The starting design was a nanobody against the ribonuclease P protein component from Katanobacteria. Residues are numbered sequentially along each chain, without an antibody scheme.

Target: MLLSNERLTKSNDINRVLSRGKKIHTPFFVLIYDNFSQDASVYAFVAGKKVGNAIKRNRAKRILREAVRTLEHKLPAGFRFVFVARKASSESTMPIVKNSIESIRSRIK

Starting nanobody: EVQLVESGGGLVQAGGSLRLSCVASGIPIFYQPRAWYRQPPGNERDWVATITFANYIFADSVKGRFTVSRDNAKNTLYLQMNSLEPEDTATYYCWDFVYIIWGQGTLVTVSS

A model of the two together, with the target as the first chain:
Amino acid sequence: MLLSNERLTKSNDINRVLSRGKKIHTPFFVLIYDNFSQDASVYAFVAGKKVGNAIKRNRAKRILREAVRTLEHKLPAGFRFVFVARKASSESTMPIVKNSIESIRSRIK
Amino acid sequence: EVQLVESGGGLVQAGGSLRLSCVASGIPIFYQPRAWYRQPPGNERDWVATITFANYIFADSVKGRFTVSRDNAKNTLYLQMNSLEPEDTATYYCWDFVYIIWGQGTLVTVSS
């Protein structure tokens, strides 16, 4: 589980990231992020209707959250990260989704 | 010991087609998720297409024009690229999600 100070929880802040942030597409999620005025990074995990029913949406969010929580190396500090689940994340496993983060890590600047 | 090797790149006119191959060696793996990415000149490496356990998934920019297939006996992933456009010009890379490795890349140049 992510620490409470690592959670991006306010809807207005999440919406600002979603509307204005840089986007990186993967088969399992879209990572959307912008600069944060704090030293640490904060994280949100969202899943829309395109992922499926409530069970599939909750599974996708759980997989993404656990993938980020278990990263051997944290993502860069100083960002607000929003992970937008794609349908494939609910149909995958945490290790596969976690490893997909490594395919895009170097792009986070 | 573990390698991904892409091939099939080259020069093609807009509207044309190419088929890329990615051969895996040193990996005794079947049905593993694999992907194609591409890096346009001077740009970041972007996701193109993936075969998962259940699905074929494509980036919006290539949907309807590209298809992906796998020959498990040859441990080979294919990318069929149709209706090519100049913006498809890039080095195309194969990625393995289990071993977290890239191939060396194969250059595709689409001329107008």

All structures and binding effects here were computed rather than measured, so they could be mistaken.

The nanobody sat on the target with both its CDRs and its framework. CDR3 and framework Y37 and W102 lay along the target helix running through I96, N99, E102 and S103, while framework E44, R45 and D46 gathered around target R107. Binder W47 and CDR2 covered the target's H25 to F28 stretch, with CDR2 also reaching target E91. This design was the first lead.

## Mutant 1: I57L

Binder I57, in CDR2, only grazed target P27, R86 and A88. In terms of predicted binding, I57L put the nanobody on par with the current lead. Leucine rested against target P27 and A88, so an aliphatic side chain of equal size apparently did the same job. The replacement was not kept.

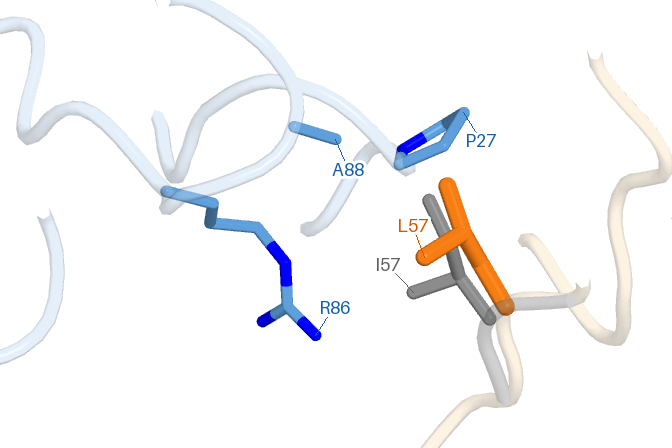
I57L beside target P27, R86 and A88, with the old side chain gray, the new one orange and target residues blue. Here and below, any dashes link polar atoms that lie close in one sampled model; some don't hold up in repeat predictions, and the text doesn't count them.

## Mutant 2: N55E/F97D

Binder N55, in CDR2, hydrogen-bonded to target E91. F97, in CDR3, lay against target P27, F28, I96 and S100 and made a backbone hydrogen bond to N99. With N55E/F97D, the modelled nanobody held the target far less firmly than the current lead, and no reliable pose emerged. Either replacement could be responsible, since one put an acid beside an acid and the other put a charge into a largely hydrophobic patch.

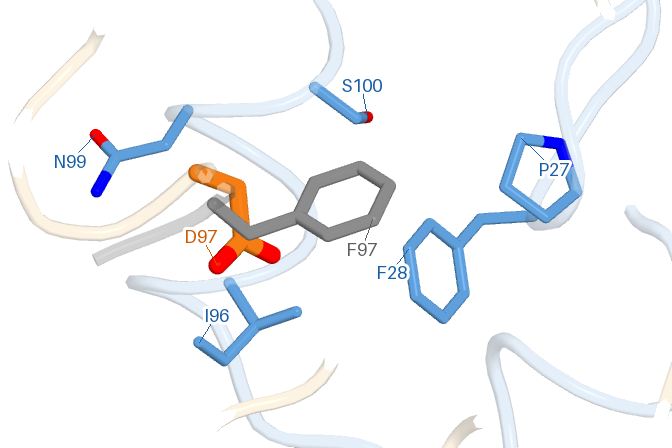
F97D, laid onto the earlier design's pose, with target P27, F28, I96, N99 and S100.

## Mutant 3: P33L/I100Q

Binder P33, in CDR1, touched target I96, and I100, in CDR3, leaned on target N99 and E102. With P33L/I100Q in place, predicted binding was far weaker than for the current lead, and the complex was uncertain. Losing proline may have loosened CDR1, or glutamine may have covered the helix poorly.

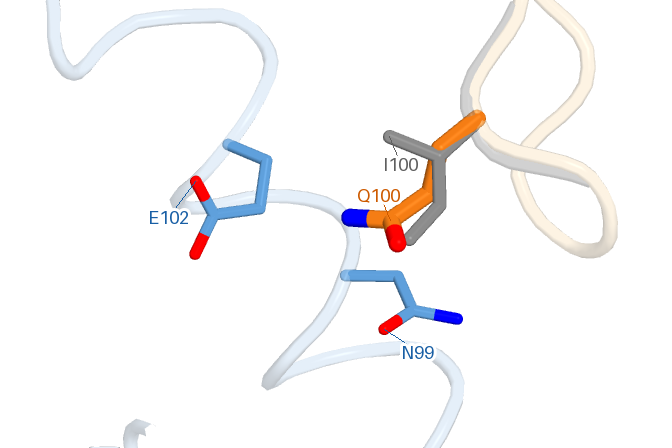
I100Q, laid onto the earlier design's pose, with target N99 and E102.

## Mutant 4: I100R

This time only binder I100, the contact with target N99 and E102, was replaced. Against the current lead, I100R came out far worse in the prediction, with no dependable placement. Arginine might have paired with target E102, but I suspect the compact, branched hydrocarbon mattered more than a possible salt bridge.

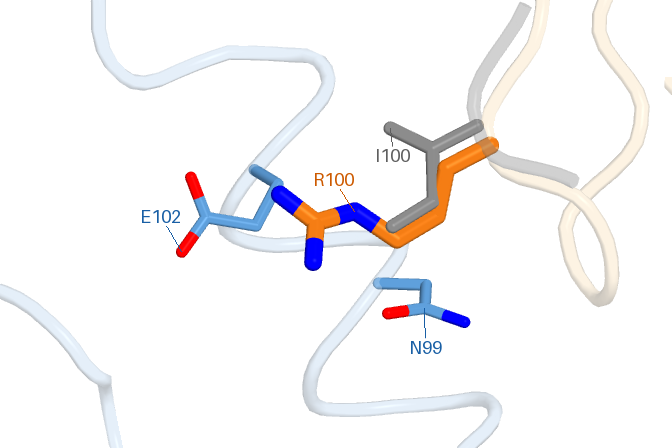
I100R beside target N99 and E102.

## Mutant 5: T50V

Binder T50, in CDR2, sat against target P27. Introducing T50V was predicted to lower binding sharply relative to the current lead, and left the pose unresolved. Valine has nearly threonine's shape, which points to a role for the hydroxyl. T50 had shown no hydrogen bond to the target, though, so the contacts did not explain the loss.

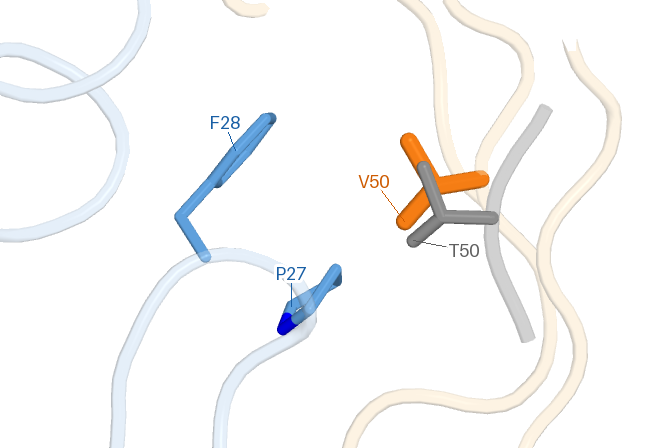
T50V beside target P27 and F28.

## Mutant 6: F58M

Binder F58, in CDR2, just brushed target R86. Carrying F58M, the nanobody was expected to attach less firmly than the current lead. Methionine made no lasting contact with the target. Such a faint contact hardly accounts for the drop, so the ring may also have supported the nanobody's own structure.

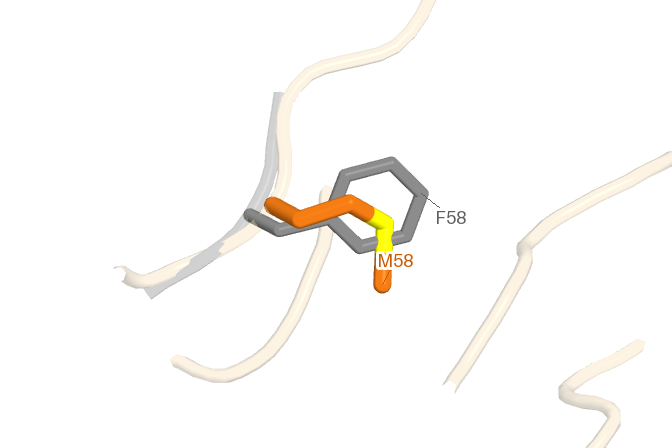
Close-up of F58M, with no target residue near enough to be drawn.

## Mutant 7: T50F/W95S

Binder T50 touched target P27, while W95, in CDR3, lay over target E102 and S103. For predicted binding, T50F/W95S made the nanobody far inferior to the current lead, with no trustworthy pose. Phenylalanine may have crowded target P27, and serine gave up the broad indole surface on the helix. Their effects could not be separated.

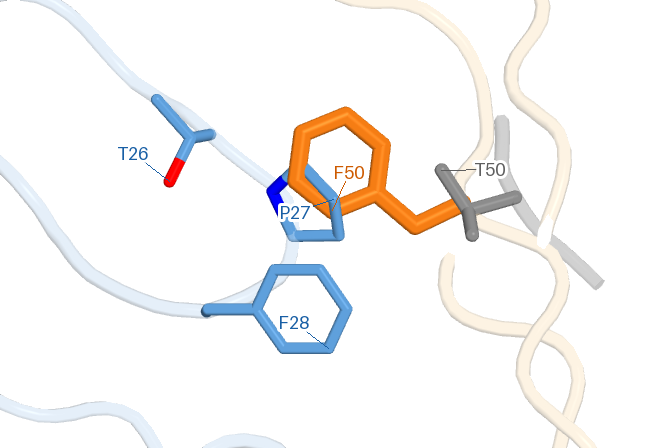
T50F, laid onto the earlier design's pose, with target T26, P27 and F28.

## Mutant 8: F97L

Binder F97 spanned target P27 and F28 on one side and I96 and S100 on the helix. With F97L, the nanobody was predicted to hold the target much less firmly than the current lead, and it found no settled position. Hydrophobicity alone was apparently insufficient here. The site probably needed the reach and flat face of an aromatic ring.

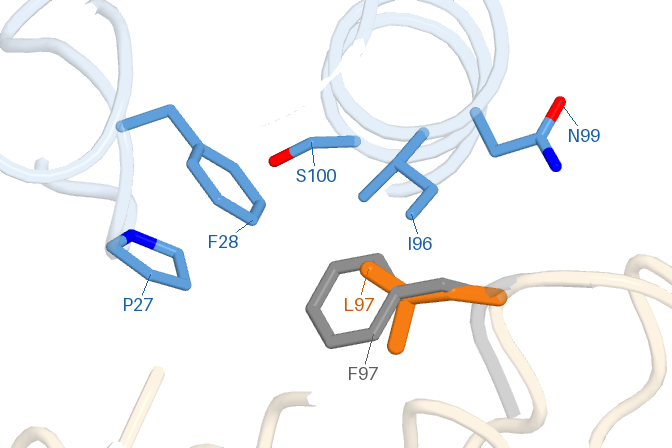
F97L among target P27, F28, I96, N99 and S100.

## Mutant 9: T52V/N55L

In CDR2, binder T52 touched target F28 and N55 hydrogen-bonded to target E91. With T52V/N55L in place, computed binding was weaker than for the current lead. V52 still met target F28, and L55 lay against target A88 and E91 without the hydrogen bond. Binder F53 picked up target I96, while F97 lost target P27. Leaving E91 without its polar partner is a plausible cost, although valine may have contributed.

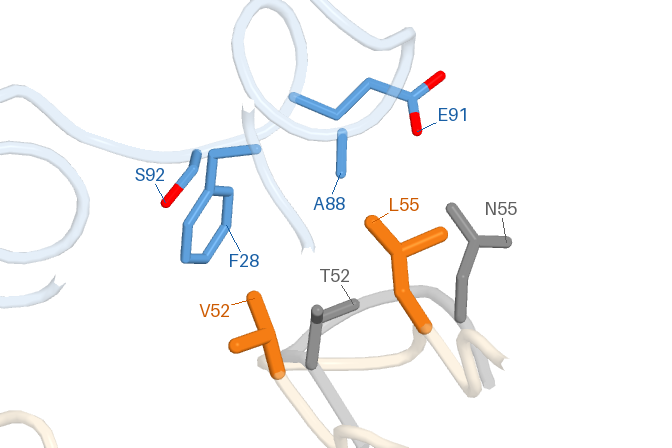
T52V/N55L with target F28, A88, E91 and S92.

## Mutant 10: T50S

Binder T50, the neighbor of target P27, lost its methyl group in this mutant. Compared with the current lead, T50S was predicted to bind worse. Serine still touched target P27, and binder F53 gained a contact with target S92. The loss was milder than with valine, which suggests that the hydroxyl mattered most and the methyl improved the fit.

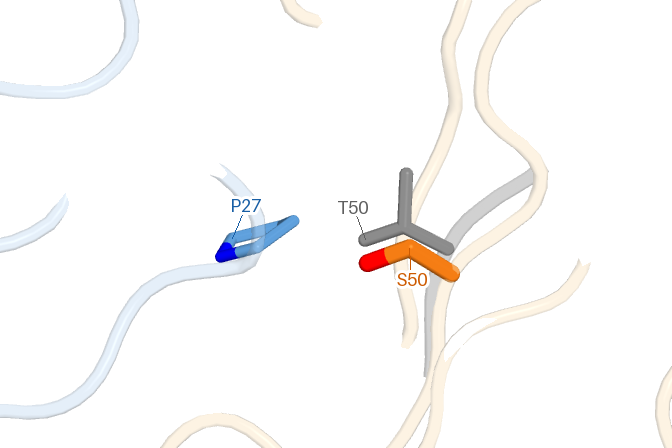
T50S beside target P27.

## Mutant 11: I57A

Binder I57 had only glancing contact with target P27, R86 and A88. Introducing I57A greatly lowered predicted binding relative to the current lead, and the model could not place the nanobody reliably. Since leucine had been tolerated, the position probably needed bulk, more than its light contacts implied.

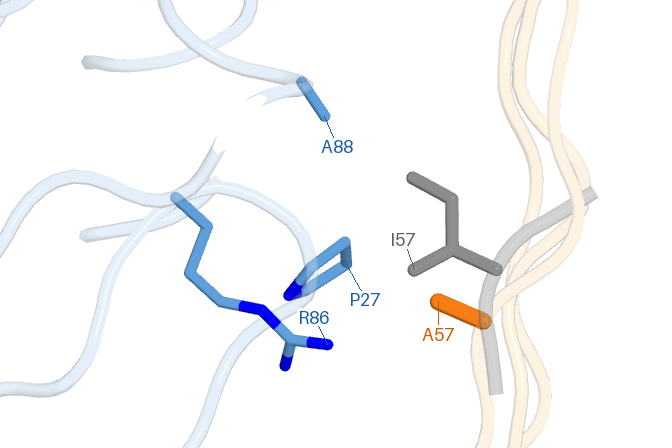
I57A with target P27, R86 and A88.

## Mutant 12: P33M/W95Y

Binder P33 met target I96, and W95 covered target E102 and S103. Carrying P33M/W95Y, the nanobody was expected to attach far less firmly than the current lead, in no well-defined pose. Tyrosine kept an aromatic ring, but it may have been too small, or flexible methionine may have failed to hold CDR1 in shape.

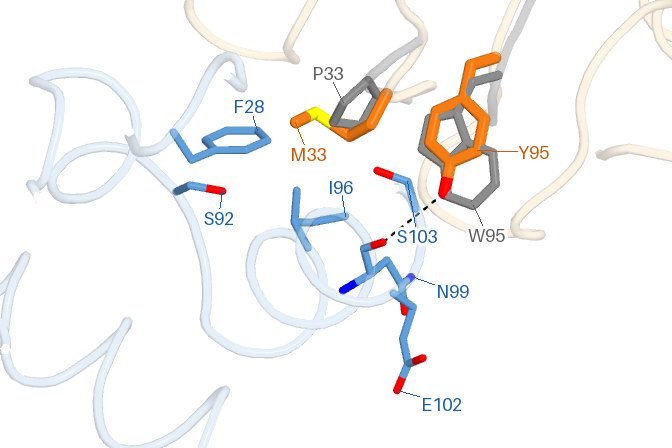
P33M/W95Y with target F28, S92, I96, N99, E102 and S103.

## Mutant 13: P33F/T52F

Binder P33 and T52 touched target I96 and F28, respectively. As far as modelled binding went, P33F/T52F left the nanobody far behind the current lead, without a credible complex. Two large rings replacing small residues could have overfilled this part of the interface, though one might have been enough.

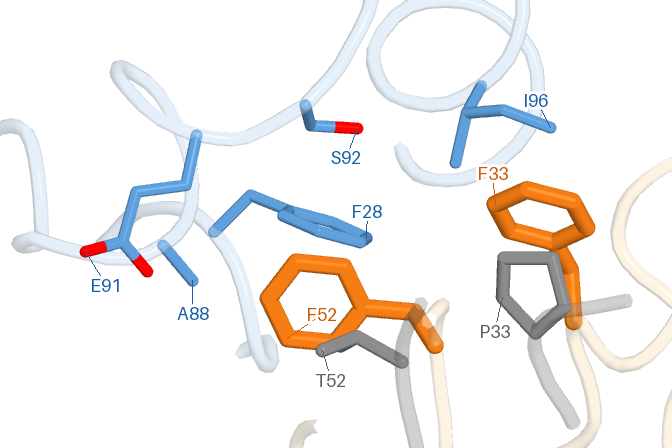
P33F/T52F with target F28, A88, E91, S92 and I96.

## Mutant 14: I100K

Binder I100 rested on target N99 and E102. With I100K, the modelled nanobody held the target far less firmly than the current lead, and its placement was unreliable. Lysine thus matched arginine, reinforcing the inference that hydrophobic cover suited this spot better than a long cation, despite the nearby acid.

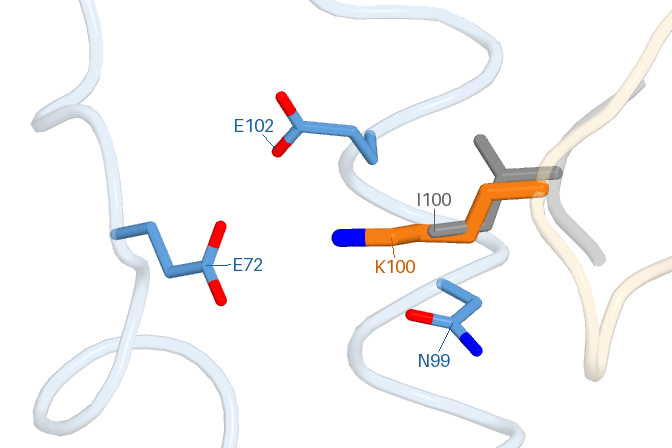
I100K with target E72, N99 and E102.

## Mutant 15: P33V/W95L

Binder P33 and W95 both contacted the target helix, the first at I96 and the second at E102 and S103. With P33V/W95L in place, predicted binding was much weaker than for the current lead, and no convincing pose formed. Both stayed hydrophobic, so lost rigidity or lost surface area seems a likely cause. Neither position was ever replaced alone.

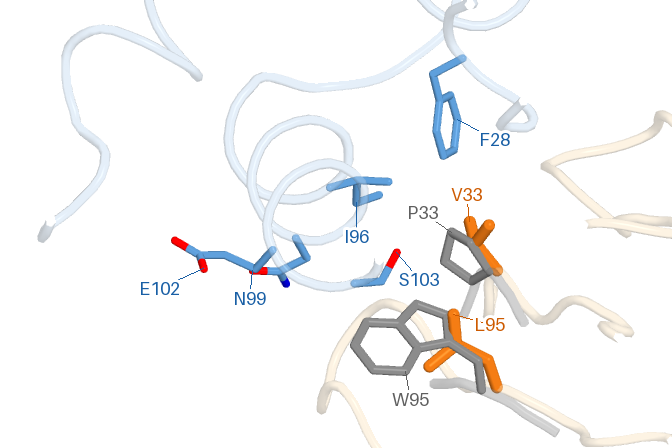
P33V/W95L with target F28, I96, N99, E102 and S103.

## Mutant 16: N55R/F97Y

Binder N55 hydrogen-bonded to target E91, and F97 sat among target P27, F28, I96 and S100. Set against the current lead, N55R/F97Y came out better in predicted binding. R55 formed a salt bridge with target E91, despite approaching the like-charged target K87. Y97 lost target P27 but kept F28, I96, S100 and the backbone hydrogen bond to N99. Binder I57 now rested on target P27.

The salt bridge is an appealing explanation, with tyrosine preserving the aromatic ring, but neither replacement was tested alone. Both were carried forward in the new lead.

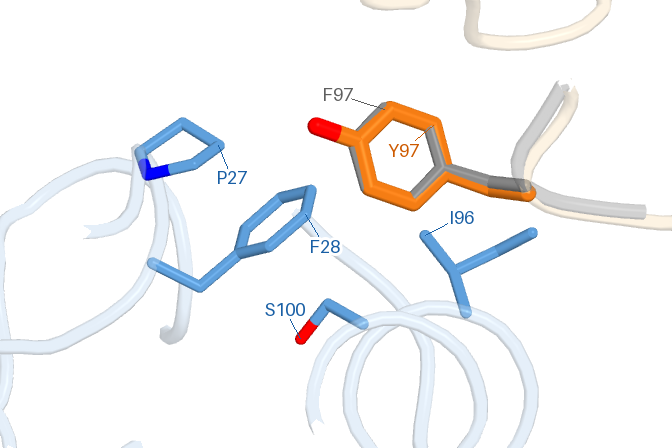
F97Y with target P27, F28, I96 and S100.

## Mutant 17: I57Y

In the current lead, now carrying N55R/F97Y, binder I57 lay against target P27. Introducing I57Y was predicted to raise binding above that lead. Tyrosine touched target P27 and A88 and hydrogen-bonded to E91, and binder R55 also settled against E91. Meanwhile, binder W47 lost target H25 and R86, and T52 lost target F28.

The ring probably supplied the bulk that alanine had lacked, while the hydroxyl added a polar contact that leucine could not make. The replacement was kept.

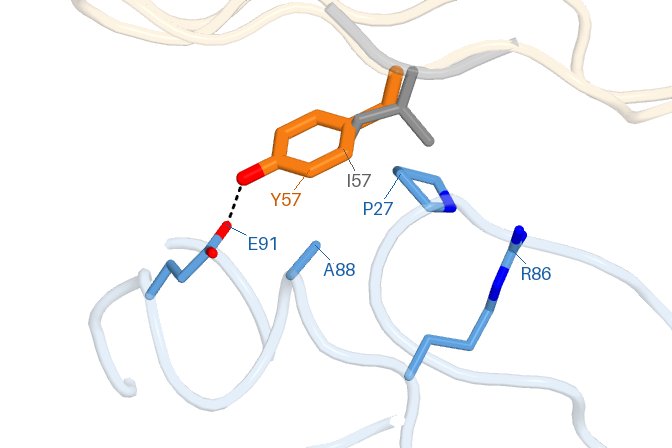
I57Y with target P27, R86, A88 and E91.

## The resulting design and the target's preferences

The best design overall was N55R/I57Y/F97Y. Its predicted binding was far better than that of the starting nanobody, and its interface was modelled with confidence.

Final nanobody: EVQLVESGGGLVQAGGSLRLSCVASGIPIFYQPRAWYRQPPGNERDWVATITFARYYFADSVKGRFTVSRDNAKNTLYLQMNSLEPEDTATYYCWDYVYIIWGQGTLVTVSS

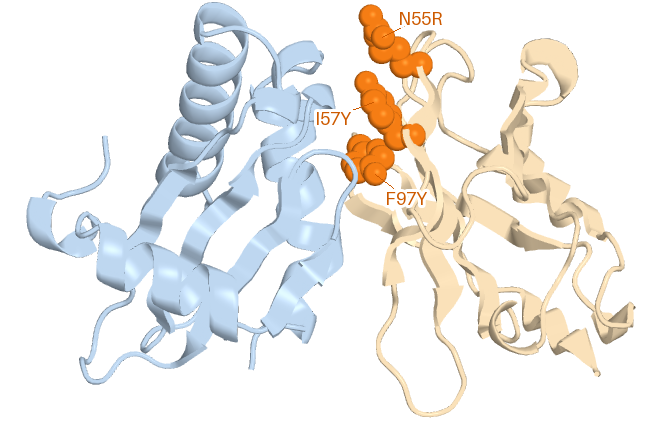
The final complex, with the target pale blue, the binder pale orange and side chains that differ from the start as orange spheres.

The predictions favored an aromatic ring at binder position 97, against target F28, I96 and S100, and isoleucine at 100, over target N99 and E102. In CDR2, they favored threonine at 50 against target P27 and a bulky residue at 57, with tyrosine the best of those tried. Target E91 seemed to reward polar partners, ending up with a salt bridge from R55 and a hydrogen bond from Y57.

Binder F58 was better left alone, and probably P33 and W95 too, although those two were only replaced in pairs. The framework contacts were never varied: W47 on target T26 and P27, Y37 and W102 on target S103, and E44, R45 and the salt-bridging D46 around target R107.

The predictions argued against leucine at 97, long cations at 100, alanine at 57, and even close relatives of threonine at 50. With less certainty, because the evidence came from double mutants, they also disfavored acids at 55 or 97, large residues at 33 or 52, and smaller ones at 95.